# Designing a minibinder for ribonuclease VapC

The target is ribonuclease VapC from Pseudomonadota.

Target sequence: MIAFDTNLLVRVLVNDHPEQVDVVRQLIASDSIFISRTVLLETEWVLRARYKKTRDQLSVFFTALLEIDNTVVEDAEAVSHALEWYAQGADFADALHLAACGKALMHTFDRDFCKAARNAGIAPEVRVWEL

Starting binder: SEEEREEKLEKKMRKLMKLARKAAKIIAREADDDDDDDDDRKEAQKFIEGVLFLLKLLAQQLMEQLEEEA

The two are predicted to dock like this:
Amino acid sequence: MIAFDTNLLVRVLVNDHPEQVDVVRQLIASDSIFISRTVLLETEWVLRARYKKTRDQLSVFFTALLEIDNTVVEDAEAVSHALEWYAQGADFADALHLAACGKALMHTFDRDFCKAARNAGIAPEVRVWEL
Amino acid sequence: SEEEREEKLEKKMRKLMKLARKAAKIIAREADDDDDDDDDRKEAQKFIEGVLFLLKLLAQQLMEQLEEEA
């Protein structure tokens, strides 16, 4: 089992560097790939902010990564829930944070924190402080 | 159990089909953009190829699993 950093995931989707893309595709074909939640978080930000990828594009990409047999995502069930909330409009960091809570009640000052997903009944309740 | 594996395989197949439809919709939207320049078209082509690599890999893995059960 090997692990990918952010740049390897970026190369696969952006497909802008033939030699690096070829290396990454060969590694995916020949090994089990671990992807941490922090790498996923950075990858979303880089692809959105630097490469102007849309939420729909990133949702497809990350969902495909979770479904590949030899890709091992840290806390994959929680990440899968976070991707559902992301598809509904949640900020990706917020979605990952909420998905990681387990039994802990999330507290926030942001009344819009994963709001669409919470209103749809697919995300946990949160404690919103309106001060 | 074998029934649980078959159910998981069916769910994965449905999810692959949903991803393929979403990708196709994104591709169609980018093809209809009248304001594209050469750099935008090259980026759209690269995105399409990157996503297709992943979807092809998923499809190949699913086909291998189906063939092993036949």

Every structure and outcome here is computed by a model, with nothing measured in an experiment.

## E30D+F53L

E30D+F53L sharply reduces predicted binding relative to the starting design, our first reference. In that design, binder Glu30 hydrogen-bonds to target Gln57, and binder Phe53 lies against target Val12, Arg25 and Ile28. Both replacements are smaller and may fall short of these partners, but the model cannot place the mutant reliably.

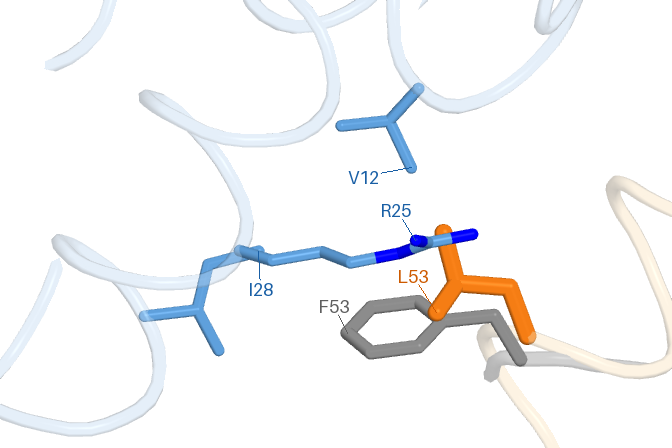
F53L near target Val12, Arg25 and Ile28, with the old side chain gray, the new one orange and target residues blue. Dashes in these pictures mark polar contacts in a single prediction; the text follows the consensus of the predictions, so the two can differ.

## L19R+K46Y

L19R+K46Y is predicted to be very harmful. The binder's Leu19, in helix 1, normally covers target Val60, Thr63 and Ala64, while its Lys46, in helix 2, meets target Asn15 and Asp16. No dependable complex emerges. Putting a charge on the largely nonpolar patch under position 19 is one plausible cost.

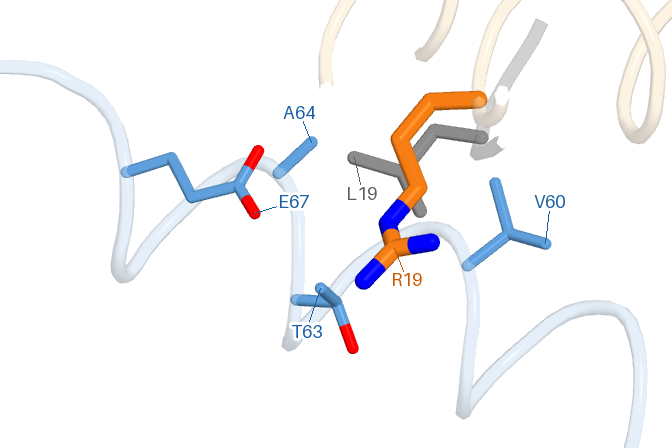
L19R beside target Val60, Thr63, Ala64 and Glu67.

## G50A

G50A improves predicted binding and becomes the reference. Glycine in helix 2 only grazes target Val12, Leu13, Asn15 and Arg25, whereas alanine rests on Leu13. The added methyl group probably fills a small gap, and alanine also favors a helix more than glycine does.

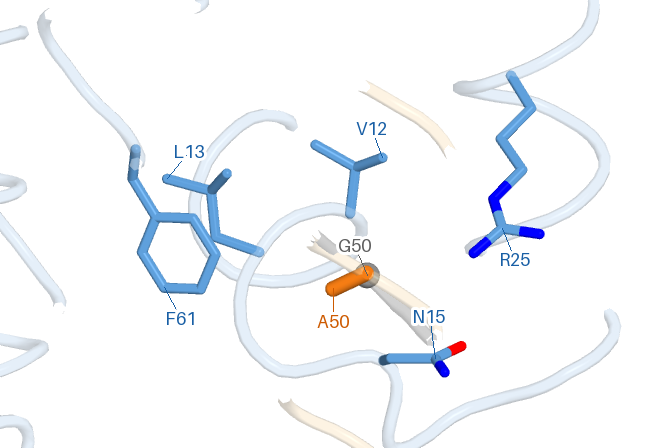
G50A among target Val12, Leu13, Asn15, Arg25 and Phe61.

## A23R+E30M

With A23R+E30M, the design is less likely to bind, by the model. Binder Ala23 brushes target Val60, but arginine finds no lasting partner, and Met30 gives up the hydrogen bond to target Gln57. Elsewhere, binder Phe47 gains target Leu13 while binder Leu58 loses target Ala64, suggesting a shift in how the helices sit.

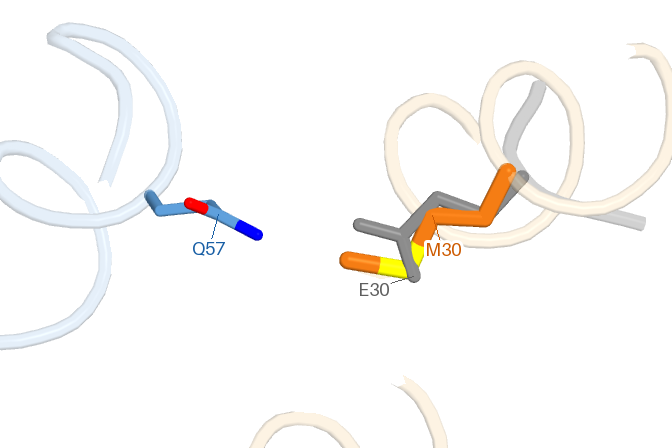
E30M next to target Gln57.

## F53I+L57I

F53I+L57I is predicted to destabilize the complex greatly. Binder Ile57 keeps leucine's contact with target Ile68, but Ile53 merely skims the surface, losing the ring's packing on target Val12, Arg25 and Ile28. Binder Lys46 also loses its backbone hydrogen bond to target Asn15. The missing ring is the likelier cause, though neither change is tested alone.

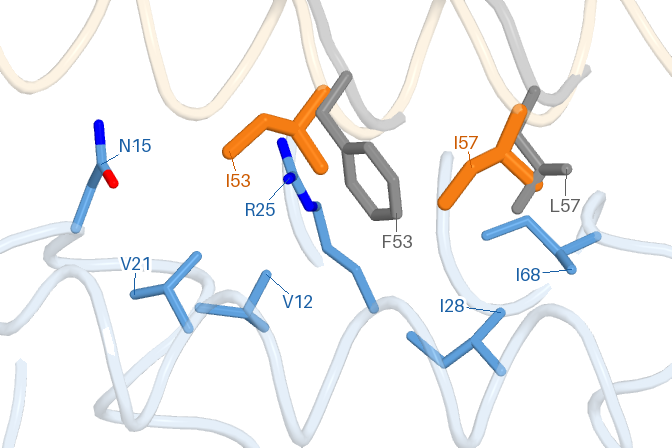
F53I+L57I with target Val12, Arg25, Ile28 and Ile68.

## I26H+K46S+F47S

Predicted binding falls steeply with I26H+K46S+F47S. In the reference, binder Ile26 lies on target Asp56 and Gln57, Lys46 on target Asn15, and Phe47 on target Gln57. Two small serines and a polar histidine presumably remove much of this packing, although the mutant's position is too uncertain to tell.

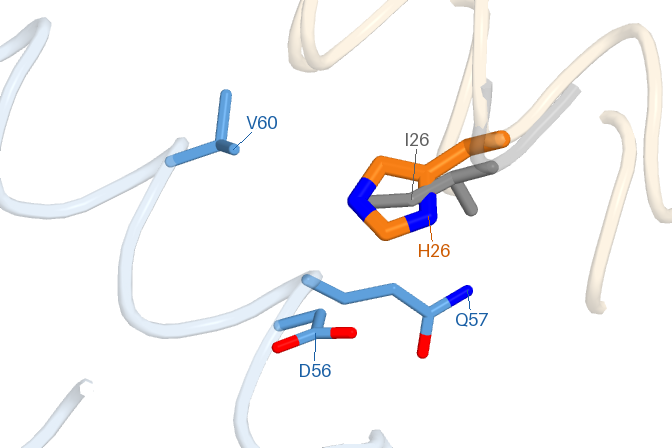
I26H near target Asp56, Gln57 and Val60.

## K18S+K46R

K18S+K46R is predicted to boost binding, and both changes enter the reference. Binder position 18 has no persistent target contact before or after. Arg46 keeps the backbone hydrogen bond and packing with target Asn15 and also reaches Asp16, an acidic neighbor that suits its positive charge. A salt bridge appears between binder Glu43 and target Lys53. The contacts point toward Arg46, without ruling out Ser18.

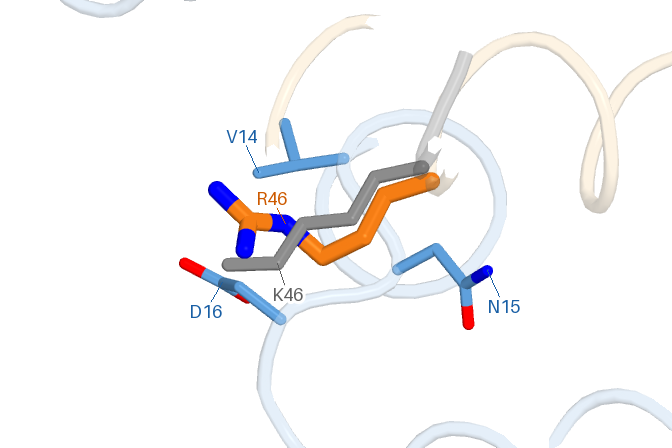
K46R beside target Val14, Asn15 and Asp16.

## A50V+F53Q

A50V+F53Q reduces predicted binding. Binder Val50 touches more than alanine does, adding target Asn15 and Phe61 to Leu13, but binder Leu54 loses Phe61. Gln53 trades the ring's packing on target Arg25 and Ile28 for a hydrogen bond to Arg25. Crowding at 50 or lost nonpolar surface at 53 could outweigh the new contacts.

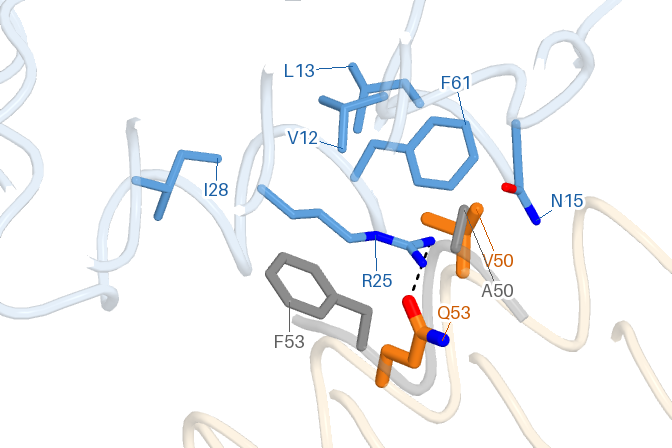
A50V+F53Q with target Leu13, Asn15, Arg25, Ile28 and Phe61.

## L19T

L19T is predicted to be harmful. Leucine spans target Val60, Thr63 and Ala64, whereas threonine holds only Ala64, although binder Ile26 picks up Val60. This single change suggests that a short, polar side chain covers the patch poorly.

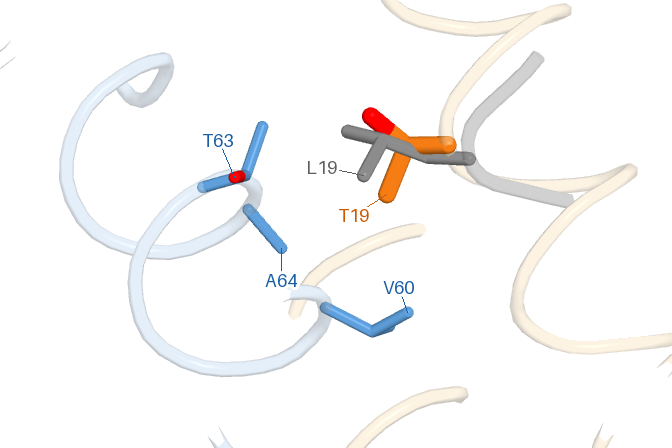
L19T facing target Val60, Thr63 and Ala64.

## L19I+K22R+F47W

The model rates L19I+K22R+F47W more likely to bind, making it the new reference. Binder Ile19 keeps target Thr63 and Ala64 but releases Val60. Arg22 settles on Val60, which lysine only brushed, and hydrogen-bonds to target Ser59. Trp47 extends phenylalanine's contact with target Gln57 to Leu13 and Val60. The larger side chains seem to compensate for what position 19 gives up, though credit belongs to the set.

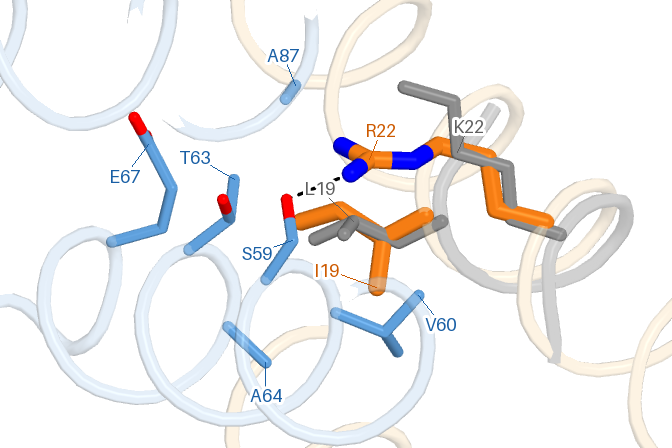
L19I+K22R with target Ser59, Val60, Thr63 and Ala64.

## I19V+Q61E

I19V+Q61E is predicted to diminish binding. Binder Val19 retains target Thr63 and Ala64 with a smaller side chain. Glu61, in helix 2, keeps glutamine's hydrogen bond to the backbone of target Asp69 but loses the one to Asn70. It also brings a negative charge close to Asp69, so repulsion may contribute.

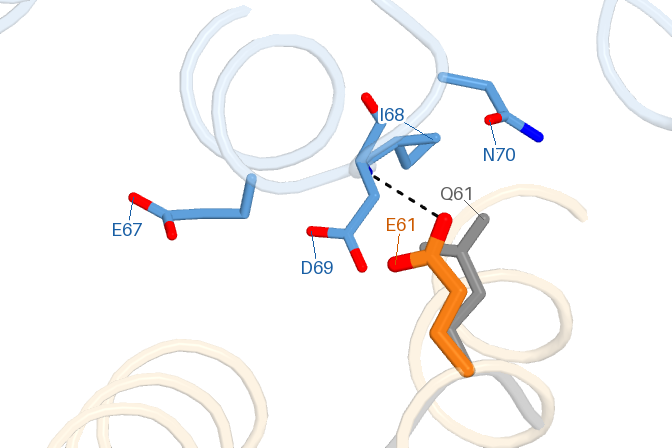
Q61E near target Glu67, Ile68, Asp69 and Asn70.

## I26L+Q61H

For I26L+Q61H, predicted binding is greatly reduced. Binder Leu26 keeps target Asp56 and Gln57 but loses Val60, as does binder Trp47. His61 still touches target Asp69, yet makes neither of glutamine's hydrogen bonds. The interface thus appears to loosen in two separate places.

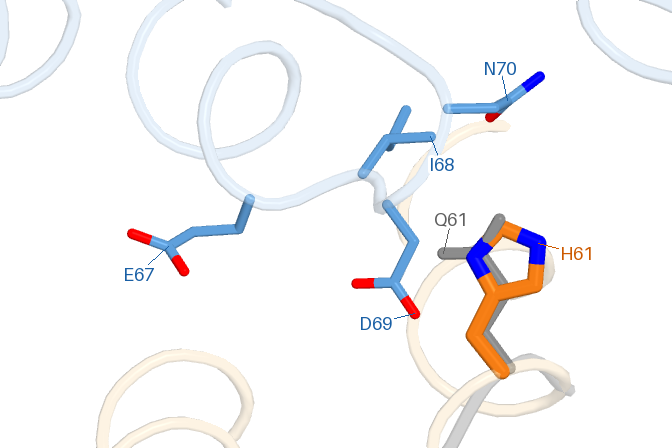
Q61H beside target Glu67, Ile68, Asp69 and Asn70.

## L57V

L57V leaves predicted binding essentially unchanged and is not kept. Both side chains pack against target Ile68, so this binder position seems to tolerate a smaller aliphatic residue.

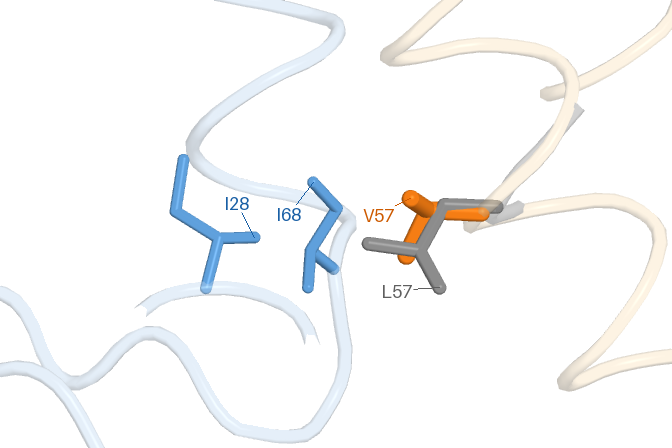
L57V with target Ile28 and Ile68.

## R46T+F53V

R46T+F53V is predicted to be highly harmful. Binder Thr46 still touches target Asn15 but loses the backbone hydrogen bond to it and the contact with Asp16. Val53 keeps target Arg25 and loses Ile28. Binder Glu43 and Trp47 gain hydrogen bonds, apparently too little to offset two shortened side chains.

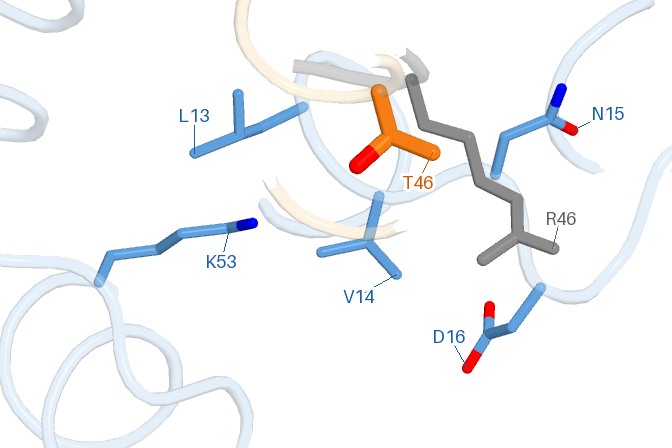
R46T near target Asn15, Asp16 and Lys53.

## A23K

A23K is predicted to destabilize the complex. Like alanine, the binder's lysine hardly reaches target Val60, so local contacts explain little. Binder Trp47 gains a hydrogen bond to the backbone of target Gln57, while binder Leu58 loses target Ala64, as it did in the Arg23 mutant. A long side chain here may disturb the fit indirectly.

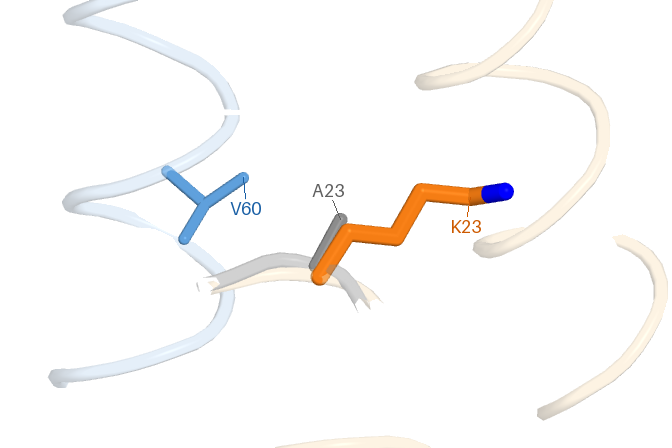
A23K next to target Val60.

## K15E+A50R+L54F

K15E+A50R+L54F is far less likely to bind, by the model, which finds no convincing arrangement. Binder Lys15 had a salt bridge to target Glu67, which glutamate would repel. Ala50 sat on target Leu13, and Leu54 on target Phe61, Ala64, Leu65 and Ile68. Larger residues may overfill these nonpolar sites.

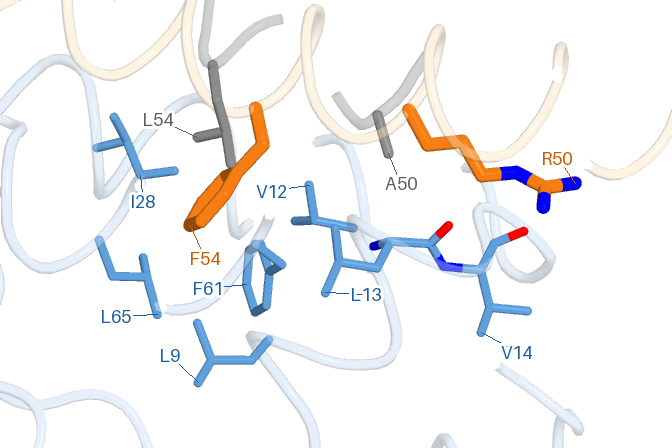
A50R+L54F among target Val12, Leu13, Ile28, Phe61 and Leu65.

## F53L+L58F

Predicted binding drops with F53L+L58F. Binder Leu53 keeps target Arg25 but not Ile28. Phe58 touches only target Glu67, where leucine also reached Ala64 and Ile68. The new ring is larger yet has fewer partners, suggesting a poor match in shape.

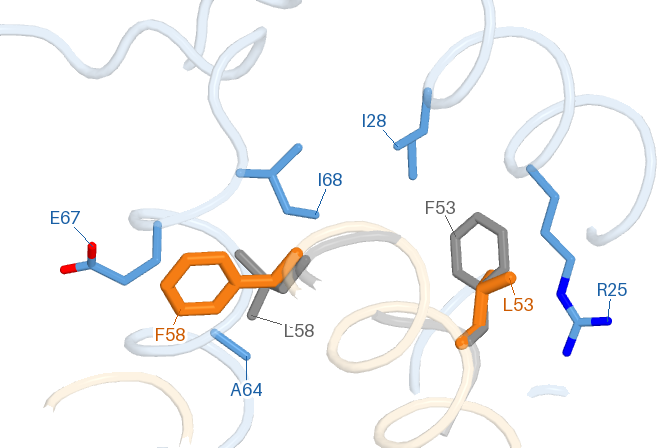
F53L+L58F with target Arg25, Ile28, Ala64, Glu67 and Ile68.

## A50Y+L57Y+Q61E

A50Y+L57Y+Q61E is predicted to diminish binding severely, leaving no trustworthy structure. Bulky tyrosines replace the binder residues that rested on target Leu13 and Ile68, and Glu61 again adds a negative charge at the position facing target Asp69. Crowding and repulsion are both plausible.

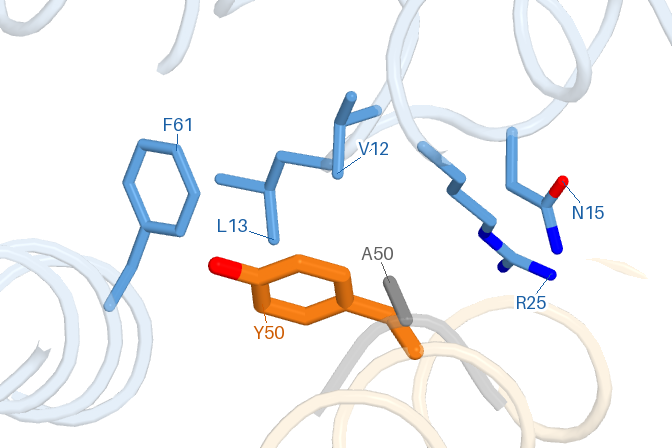
A50Y near target Val12, Leu13, Asn15, Arg25 and Phe61.

## E30L+L58I

E30L+L58I is predicted to stabilize the complex, and both changes are kept. Binder Leu30 gives up the hydrogen bond to target Gln57, while Ile58 preserves leucine's contacts with target Ala64, Glu67 and Ile68. Binder Lys12 gains a hydrogen bond to the backbone of Glu67, and Ile19 now packs against that residue, though Phe53 loses target Ile28. A closer fit around Glu67 may help, but the contacts do not clearly explain the gain.

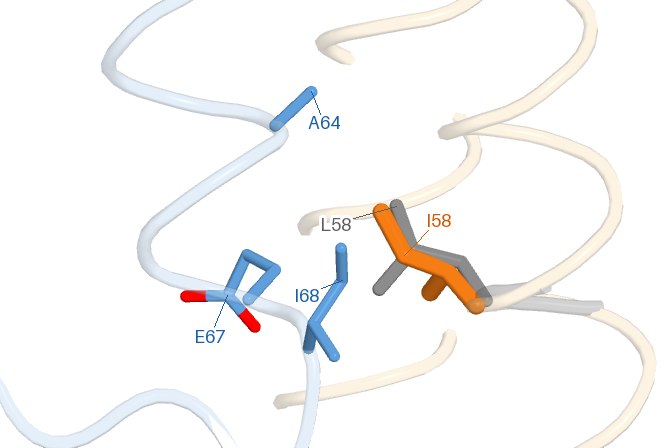
L58I facing target Ala64, Glu67 and Ile68.

## The final design

The best design carries K18S+L19I+K22R+E30L+K46R+F47W+G50A+L58I. Its predicted binding is greatly improved over the start, and the model is confident in the interface.

Final sequence: SEEEREEKLEKKMRKLMSIARRAAKIIARLADDDDDDDDDRKEAQRWIEAVLFLLKLIAQQLMEQLEEEA

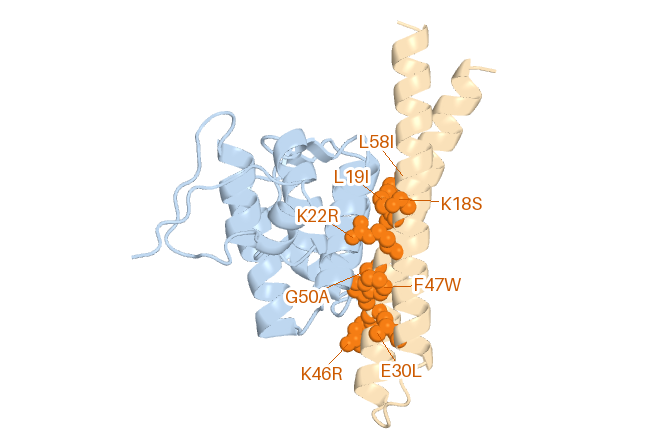
The final complex, with the target pale blue, the binder pale orange and side chains that differ from the start as orange spheres.

## What VapC wants from a binder

The predictions favor nonpolar packing along the target surface from Val60 to Ile68, supplied by binder Ile19, Ile26, Leu54, Leu57 and Ile58. Position 19 suits leucine or isoleucine, and 57 also accepts valine. Near target Leu13, they favor a small alanine at 50 and a large aromatic at 47, with tryptophan in the best design. Every mutant replacing Phe53, which rests on target Arg25, fares worse, although each carries another change.

Polar contacts surround this core. The predictions favor arginine at binder position 46 for target Asn15 and Asp16, arginine at 22 for target Ser59 and Val60, and neutral Gln61 for target Asp69 and Asn70. Binder Lys12, Lys15 and Gln65 also meet the acidic stretch at target Glu67 and Asp69. Further salt bridges join binder Arg29, Glu43 and Glu49 to target Asp56, Lys53 and Arg25, respectively. The hydrogen bond from binder position 30 appears dispensable.

The clearest things to avoid, by the model, are threonine at binder position 19 and lysine at 23, each tested alone. Combined changes also argue against bulk at 50, aromatic rings at 54, 57 or 58, short side chains at 46 or 47, and negative charges facing target Glu67 and Asp69.